# Antibody mutations at a polar surface of a DUF2283 protein

A surface of exposed strands and loops, rich in serine and charged residues, is readily solvated, so a binder must replace the hydrogen bonds that water gives up. This is the problem that a DUF2283 domain-containing protein from an Actinomycetota bacterium poses for an antibody Fv. All structures and binding changes described here are computed, not measured.

Target: MRKTFDPDASAIYVYVDENADVTRSVSFCDSISIDFASDSHPVGIEVLAVDEAGVPLDMTQIHHALAKHPFPAGAAELIAQPCAPVANL

Starting Fv: VH: EVKLEESGGGLVQPGGSMKLSCVASGFSLKKALVNWVRQSPEKGLDWVAEIMSKGSNYVTHYAESVKGRFTISRDDSKNSVYLQMNNLRPEDTGIYYCTPLYNNHFYWGQGTLVTVSA VL: DVVMTQTPLSLPVSLGDQASISCRSSQSLVRHGGRTFLHWFLQKPGQSPKLLIYKVSNRASGVPERFSGSGSGTDFTLKISRVEAEDLGVYFCSQSSYETMTFGGGTKLEIK

The predicted pose of the binder on its target:
Amino acid sequence: MRKTFDPDASAIYVYVDENADVTRSVSFCDSISIDFASDSHPVGIEVLAVDEAGVPLDMTQIHHALAKHPFPAGAAELIAQPCAPVANL
Amino acid sequence: EVKLEESGGGLVQPGGSMKLSCVASGFSLKKALVNWVRQSPEKGLDWVAEIMSKGSNYVTHYAESVKGRFTISRDDSKNSVYLQMNNLRPEDTGIYYCTPLYNNHFYWGQGTLVTVSA
Amino acid sequence: DVVMTQTPLSLPVSLGDQASISCRSSQSLVRHGGRTFLHWFLQKPGQSPKLLIYKVSNRASGVPERFSGSGSGTDFTLKISRVEAEDLGVYFCSQSSYETMTFGGGTKLEIK
Repeated sequence: MRKTFDPDASAIYVYVDENADVTRSVSFCDSISIDFASDSHPVGIEVLAVDEAGVPLDMTQIHHALAKHPFPAGAAELIAQPCAPVANL
Repeated sequence: EVKLEESGGGLVQPGGSMKLSCVASGFSLKKALVNWVRQSPEKGLDWVAEIMSKGSNYVTHYAESVKGRFTISRDDSKNSVYLQMNNLRPEDTGIYYCTPLYNNHFYWGQGTLVTVSA
Repeated sequence: DVVMTQTPLSLPVSLGDQASISCRSSQSLVRHGGRTFLHWFLQKPGQSPKLLIYKVSNRASGVPERFSGSGSGTDFTLKISRVEAEDLGVYFCSQSSYETMTFGGGTKLEIK
């Protein structure tokens, strides 16, 4: 899994499967979107409302989303980690 | 080649129940996200429900107008998807289509007519 | 829910004309990576809908090159470069960028 941070949008994205084409995108709530591959497996999750280090301001709805969909172990921890130096724009 | 056959429609009184079936042939549903979409002259095309495949634990979503009344389900061993409809209303009247989504392609069956009338 | 508004409701054309159909969404359809889940369907008389264009501009298999889709954000267009008799019917746009999938009201393409 790989985390990216867009400070201009105050958003992070966690890639679960970078090689899969996204066939369906669902807004779980106002601040959380999940992207799905053709066979419905999660490809990634976008989280809005993060601080300057890319840490979500509230993890409550993130835990609900991760409980509902089969994300790999460690997804919550990666989402909550402060970002390393920005690698992507 | 790909065939989707909806069945189970018919005439029902308000408050009644009905179960629709969709059977696929020439195409495996087990990896597909499957929708039900209905069509009426008054409302046009109106999305009803979706069920995801095993890849997302068969998560379901419903249109607000049918939540609590309709249940989508699937049986991948029979290559089938179902829509249980309870407490039916006249505004549920329409042609119901099974619409699988796989590899960015939407497939549509022939539809089955549901008429809810006193 | 995202409201999809199509214009015109009816589009009378002569065979061989170019046709253009507009679809507007009440919210941006753009997802991560610029992906936009805006689709076009054609329902010919007496038939069920069939996919023409997916994700704004991608033609479904077997769809002639005279069909093209474009647009971004909230404004989308379907163009038919040279209308043929087999193109007649009702065109629908649809979005699946949100949990609730929604459809436009349709545009009937018909002969003058």

Numbering is sequential along each chain, and antibody residues are marked VH or VL. Initially, VL loops lie along the target strand around Arg24, which forms a salt bridge with VH Glu50, while VH loops cover the target's Ser38–Ser40 loop. Each candidate is built on and compared with the baseline, the best design up to that point.

## VH Lys30→Ser + VH Met52→Phe + VL Tyr98→Gln + VL Met101→Ile

Together, these mutations are predicted to be beneficial, and all enter the baseline. VH Phe52 lies against target Phe36 and Ser40, as methionine does, while VL Ile101 adds packing against target Arg24. VL Gln98 preserves a backbone hydrogen bond to that arginine, and neither residue at VH 30 engages the target consistently. The rigid ring or the added packing may help, but their contributions cannot be separated.

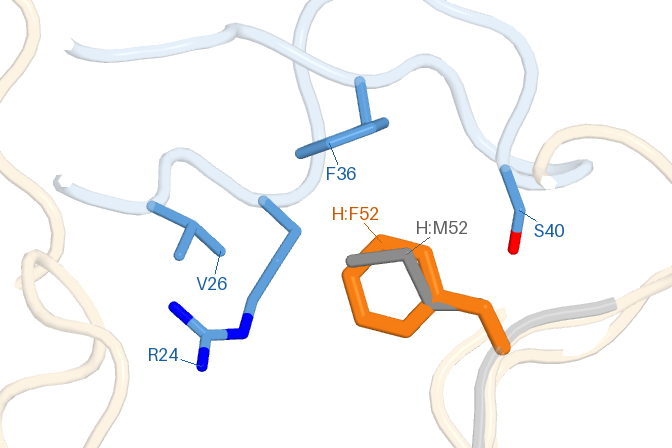
VH Met52→Phe, with the old side chain gray, the new one orange, and target Arg24, Val26, Phe36 and Ser40 blue. Throughout, dashed lines are the polar contacts of just the one model drawn; only those that persist from model to model count as bonds in the text.

## VL Arg31→Tyr

VL Arg31→Tyr is expected to give a much weaker binder and is discarded. Tyrosine retains packing against target Ser25 and reaches Ser33, but loses arginine's hydrogen bond to Ser27. These serines may suit a flexible hydrogen-bond donor better than an aromatic ring.

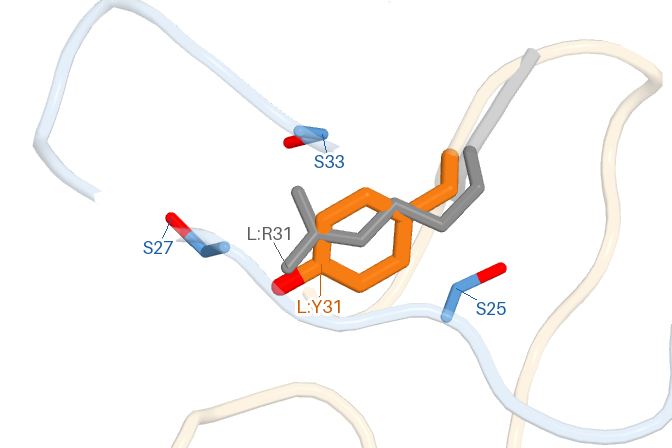
VL Arg31→Tyr beside target Ser25, Ser27 and Ser33.

## VH Val59→Asp

VH Val59→Asp is predicted to be neutral, so valine stays. Aspartate keeps the contacts with target Lys68 and His69 and adds a salt bridge to the lysine. The cost of desolvating the charges may offset their attraction.

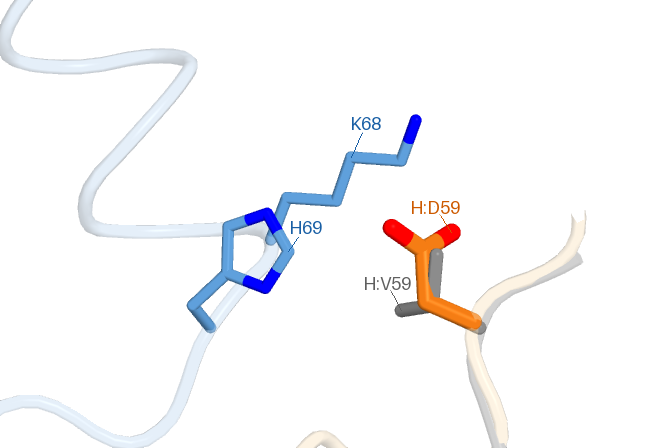
VH Val59→Asp beside target Lys68 and His69.

## VH Tyr102→Ser

With VH Tyr102→Ser, predicted binding hardly changes, and the baseline stands. Tyrosine rests against target Ser38, whereas serine scarcely reaches it, suggesting that this packing contributes little.

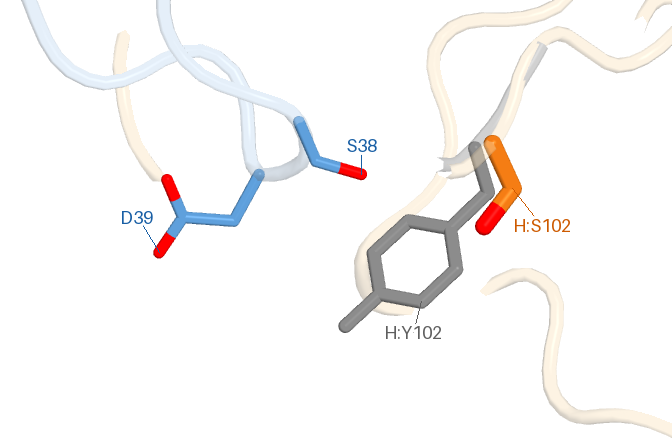
VH Tyr102→Ser near target Ser38 and Asp39.

## VH Lys31→Arg + VH Ser56→Gly + VH Leu101→Tyr + VH Tyr102→Thr

This combination is predicted to be neutral and is not retained. VH Arg31 adds a salt bridge to target Asp39, and VH Tyr101 sits more closely against target Thr23 than leucine does. Conversely, VH Gly56 gives up hydrogen bonding to target Ser40, and VH Thr102 only grazes target Ser38. Neighbouring VH residues also lose hydrogen bonds to that loop, while VL Arg31 gains one to target Ser25. Gains and losses may cancel, or each may be small.

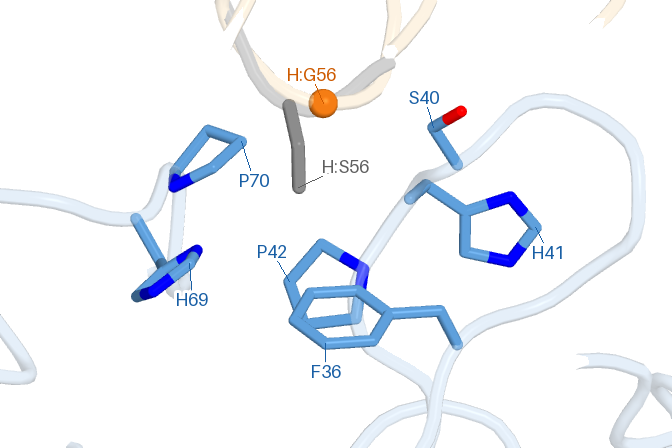
VH Ser56→Gly with target Phe36, Ser40, His41 and Pro70.

## VH Leu33→Asp + VH Glu50→Leu + VH Gly55→Glu + VH Ser56→Arg

This candidate is expected to be a far weaker binder and is dropped. It cannot be placed reliably on the target, so its new contacts are unknown. In the baseline, VH Leu33 and Glu50 meet target Arg24, and VH Gly55 and Ser56 adjoin target Ser40. Removing the arginine's salt-bridge partner or crowding the loop could be responsible, but no single mutation can be blamed.

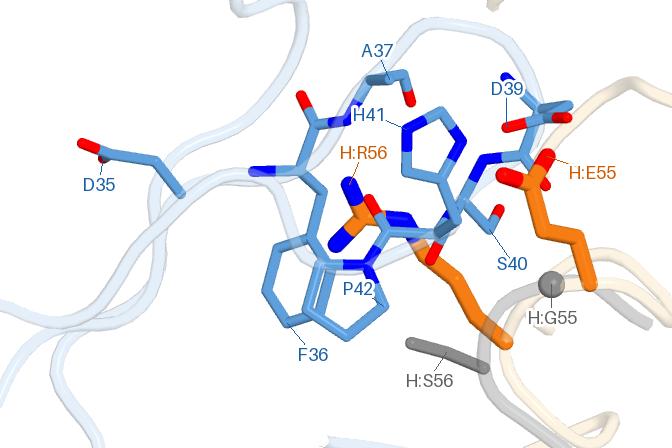
VH Gly55→Glu + VH Ser56→Arg, superimposed on the baseline pose, near target Asp39, Ser40 and His41.

## VH Asn103→Asp

VH Asn103→Asp is expected to bind about as well as the baseline and is not adopted. Asparagine hydrogen-bonds to target Ser38 through backbone and side chain, whereas aspartate makes only marginal contact with target Thr23 and Ser38. The contacts do not explain why this loss is tolerated.

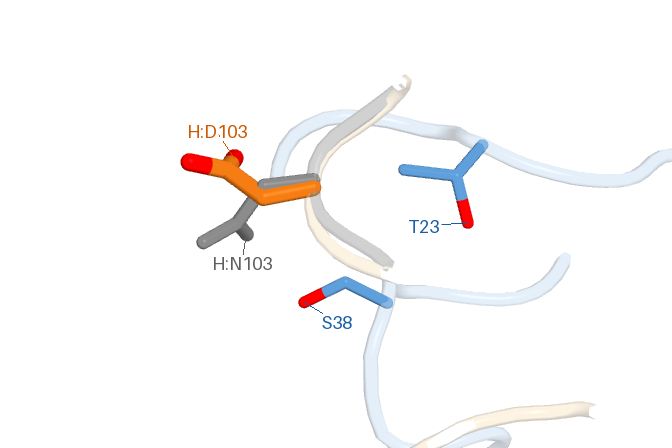
VH Asn103→Asp near target Thr23 and Ser38.

## VH Leu33→Gly

The VH Leu33→Gly candidate is expected to be a stronger binder and becomes the baseline. Leucine's packing against target Arg24 disappears, and glycine only skims target Ser38 and Ser40. However, the backbone of VH Lys31 now hydrogen-bonds to target Ser38 and Asp39, and VH Phe52 reaches target Arg24. VH Tyr102 packing and the VH Asn103 side-chain bond, both to target Ser38, are lost. Removing bulk plausibly lets CDR-H1 settle closer to the target loop.

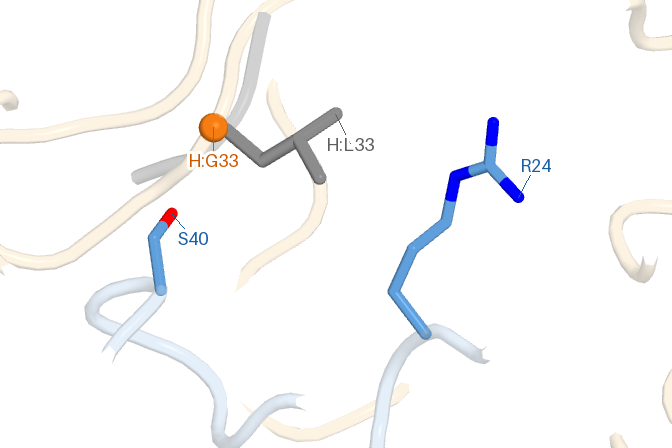
VH Leu33→Gly with target Arg24 and Ser40.

## VL Ser97→Thr

VL Ser97→Thr is predicted to be beneficial and is carried forward. Serine lies loosely beside target residues 24–27, whereas threonine's backbone hydrogen-bonds to target Ser27. Its β-branched side chain may favor a CDR-L3 conformation that pairs with the strand. Elsewhere, VH His61 gains a hydrogen bond to target Lys68, while VH Phe52, VH Val59 and VL Arg31 each give up some contact.

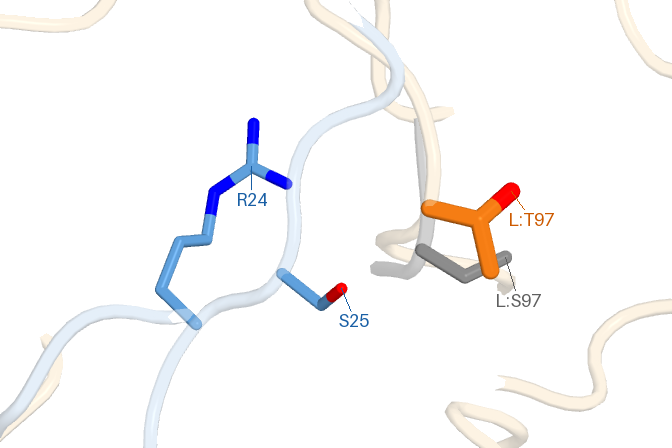
VL Ser97→Thr beside target Arg24 and Ser25.

## VH Ala32→Gln

A weaker binder is expected from VH Ala32→Gln, so alanine remains. Neither residue makes much contact, but with glutamine the adjacent VH Lys31 loses its backbone bonds to target Ser38 and Asp39. VH His61 also releases target Lys68. The larger side chain may disturb the close seating of CDR-H1.

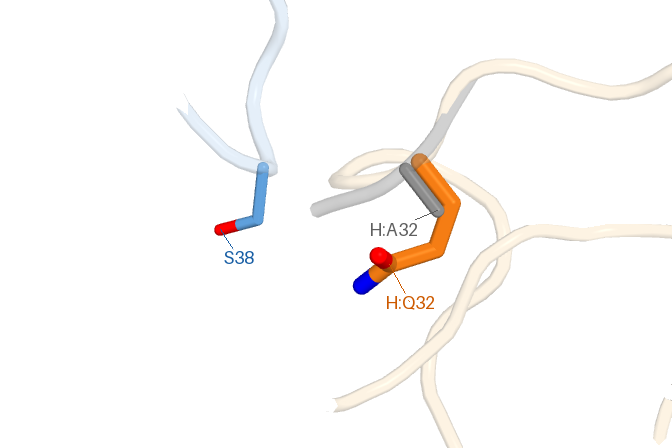
VH Ala32→Gln near target Ser38.

## VH Asn103→Ser

The predicted effect of VH Asn103→Ser is neutral, leaving the baseline unchanged. Both residues hydrogen-bond to target Ser38 through the backbone, an interaction that apparently does not need the amide side chain.

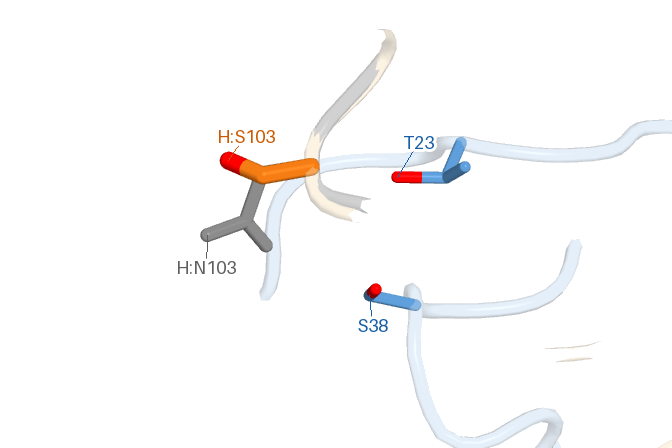
VH Asn103→Ser near target Thr23 and Ser38.

## VL His32→Ser + VL Arg35→Tyr + VL Phe37→Trp + VL Gln98→Leu

These mutations are jointly predicted to be strongly deleterious, and none is kept. VL Ser32 loses histidine's packing with target Tyr13 and Tyr15 and its hydrogen bond to the latter. VL Tyr35 still meets target Val22 but cannot replace arginine's salt bridge to target Asp35. VL Trp37 extends its packing to target Thr23, and VL Leu98 keeps the backbone bond to target Arg24. The histidine and arginine losses are plausible causes, although neither is tested alone.

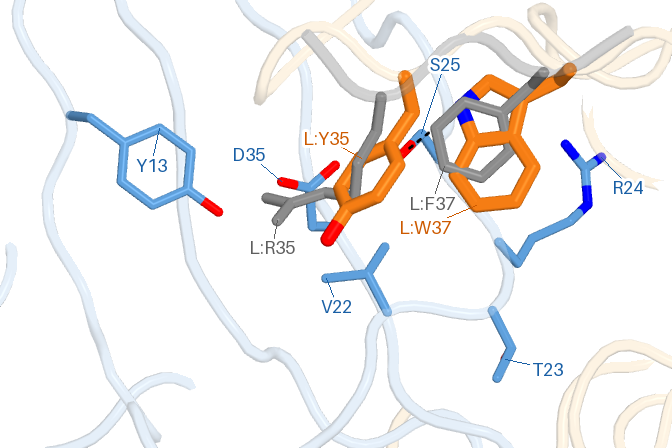
VL Arg35→Tyr + VL Phe37→Trp with target Val22, Thr23, Arg24, Ser25 and Asp35.

## VH Phe52→Ile + VH Gly55→Arg + VH Asn103→Gln + VL Ser96→Lys

A much weaker binder is predicted for this combination, which is set aside. Its modelled placement is too uncertain to assign contacts. In the baseline, VH Phe52 rests against target Phe36 and Ser40, while the backbones of VH Gly55, VH Asn103 and VL Ser96 bond to target Asp39, Ser38 and Arg24, respectively. Long cationic side chains may fit poorly where glycine and serine approach so closely, and lysine could repel target Arg24.

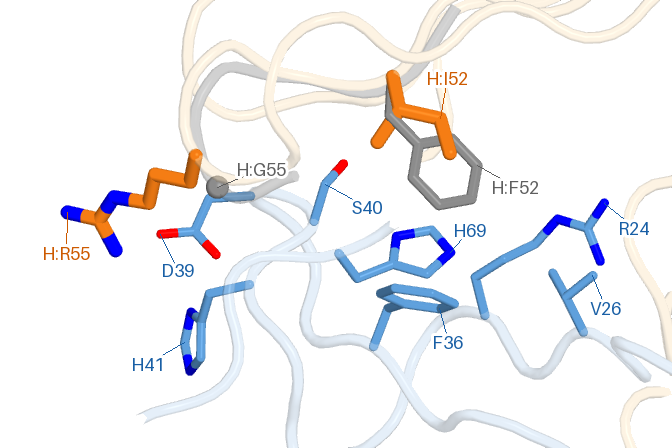
VH Phe52→Ile + VH Gly55→Arg, superimposed on the baseline pose, near target Phe36, Asp39 and Ser40.

## VH Tyr102→Trp

VH Tyr102→Trp is predicted to be neutral and is not taken up. In this baseline, tyrosine only brushes target Ser38, and the larger ring does no more. VH Lys31 loses its backbone bond to that serine without evident cost.

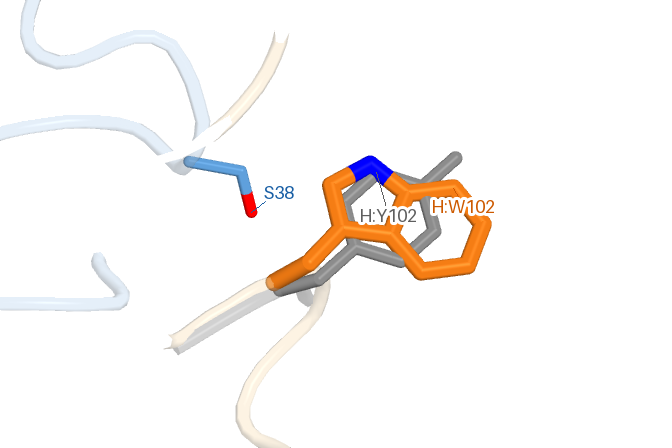
VH Tyr102→Trp near target Ser38.

## VL Arg31→Glu

VL Arg31→Glu is predicted to be highly deleterious, and arginine stays. The hydrogen bond to target Ser27 disappears, glutamate finds no lasting partner, and VL His32 loses packing against target Tyr15. Since uncharged tyrosine also fares badly here, the loss of arginine's cationic donor group is a likelier shared cause than charge repulsion alone.

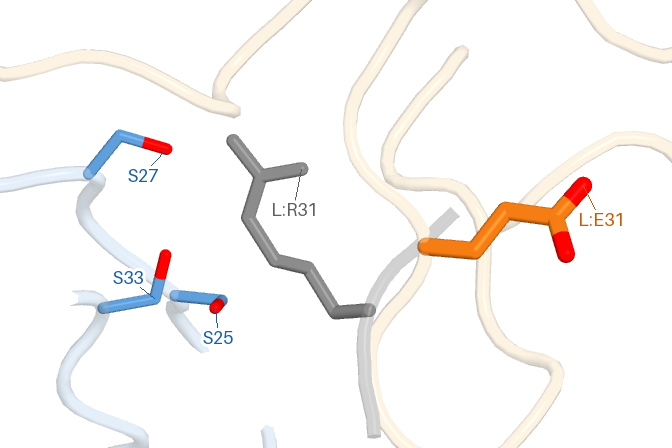
VL Arg31→Glu beside target Ser25, Ser27 and Ser33.

## VH Tyr102→His

VH Tyr102→His leaves expected binding essentially unchanged and is not retained. Histidine hydrogen-bonds to target Ser38, which tyrosine hardly contacts, and the VH Asn103 side chain bonds there too. These interactions may merely replace equivalent ones with water.

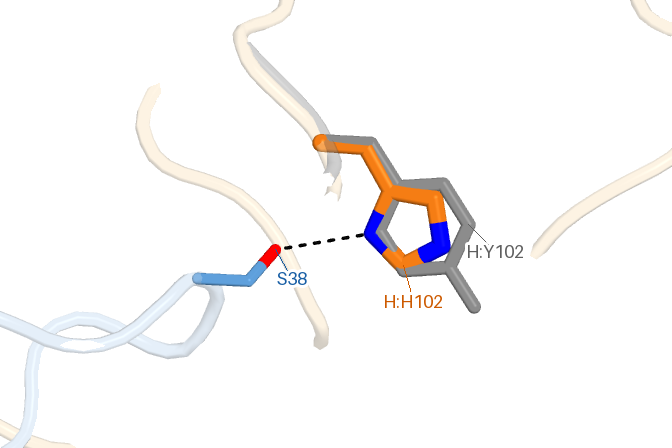
VH Tyr102→His near target Ser38.

## VH Lys31→Thr

A neutral effect is predicted for VH Lys31→Thr, so the baseline keeps lysine. Threonine preserves the backbone hydrogen bonds to target Ser38 and Asp39, suggesting that main-chain placement matters more here than charge.

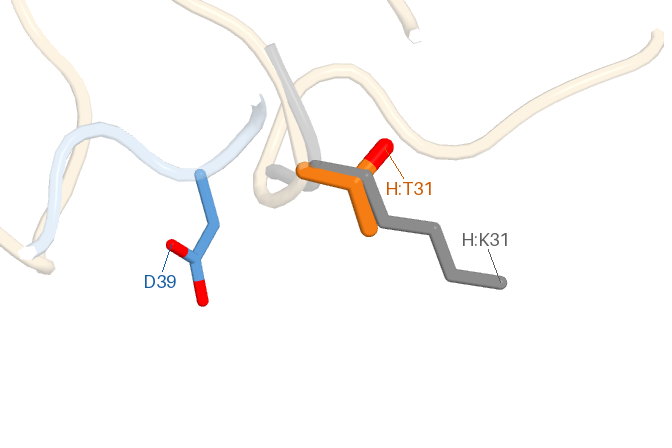
VH Lys31→Thr beside target Asp39.

## VH Ser56→Asp

VH Ser56→Asp is expected to yield a comparable binder and is not carried forward. Aspartate keeps backbone pairing with target Ser40 and a hydrogen bond to target His69. It adds packing against target Phe36 and His69 but lacks serine's side-chain bond to the target Ser40 backbone. Elsewhere, VL Gln98 bonds to target Ser27, while VH His61 and VL Glu99 release target Lys68. These exchanges appear to balance.

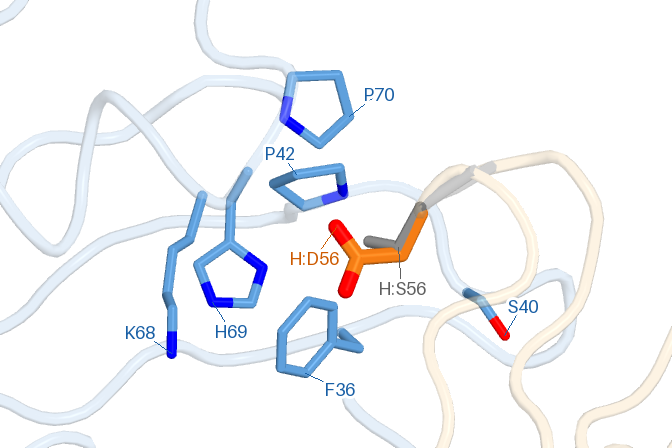
VH Ser56→Asp with target Phe36, Ser40, Lys68 and His69.

## The resulting design and what the predictions favor

The best design carries VH Lys30→Ser + VH Leu33→Gly + VH Met52→Phe + VL Ser97→Thr + VL Tyr98→Gln + VL Met101→Ile. It is expected to be a much stronger binder than the starting Fv, and its interface is modelled with confidence.

Final Fv: VH: EVKLEESGGGLVQPGGSMKLSCVASGFSLSKAGVNWVRQSPEKGLDWVAEIFSKGSNYVTHYAESVKGRFTISRDDSKNSVYLQMNNLRPEDTGIYYCTPLYNNHFYWGQGTLVTVSA VL: DVVMTQTPLSLPVSLGDQASISCRSSQSLVRHGGRTFLHWFLQKPGQSPKLLIYKVSNRASGVPERFSGSGSGTDFTLKISRVEAEDLGVYFCSQSTQETITFGGGTKLEIK

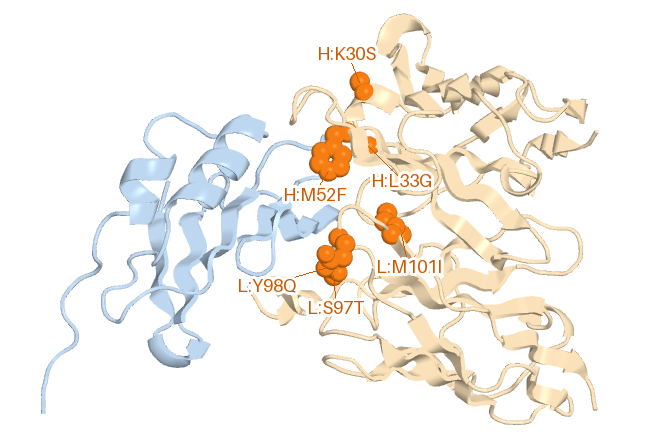
The final complex, with the target pale blue, the antibody pale orange and side chains that differ from the start as orange spheres.

The predictions favor close backbone pairing on both sides of the site. Gly33 and Ala32 in VH appear to let CDR-H1 approach target Ser38 and Asp39, while VL Thr97 pairs with target Ser27. Hydrophobic VH Phe52 against target Phe36 and VL Ile101 against target Arg24 complement this arrangement, although they are introduced only as part of a group.

The clearest side-chain preference is for arginine at VL 31, facing target Ser27. Combined mutations also suggest keeping acidic VH Glu50 opposite target Arg24, basic VL Arg35 opposite target Asp35, and the polar ring of VL His32 against target Tyr13 and Tyr15.

The predictions disfavor added bulk at VH 32 and, less certainly, long charged residues at VH 55 or VL 96. VH positions 31, 56, 59, 102 and 103 accept some substitutions, but new salt bridges or hydrogen bonds there bring no predicted gain. The favored binder preserves its charged anchors and uses compact residues wherever its backbone meets the target's.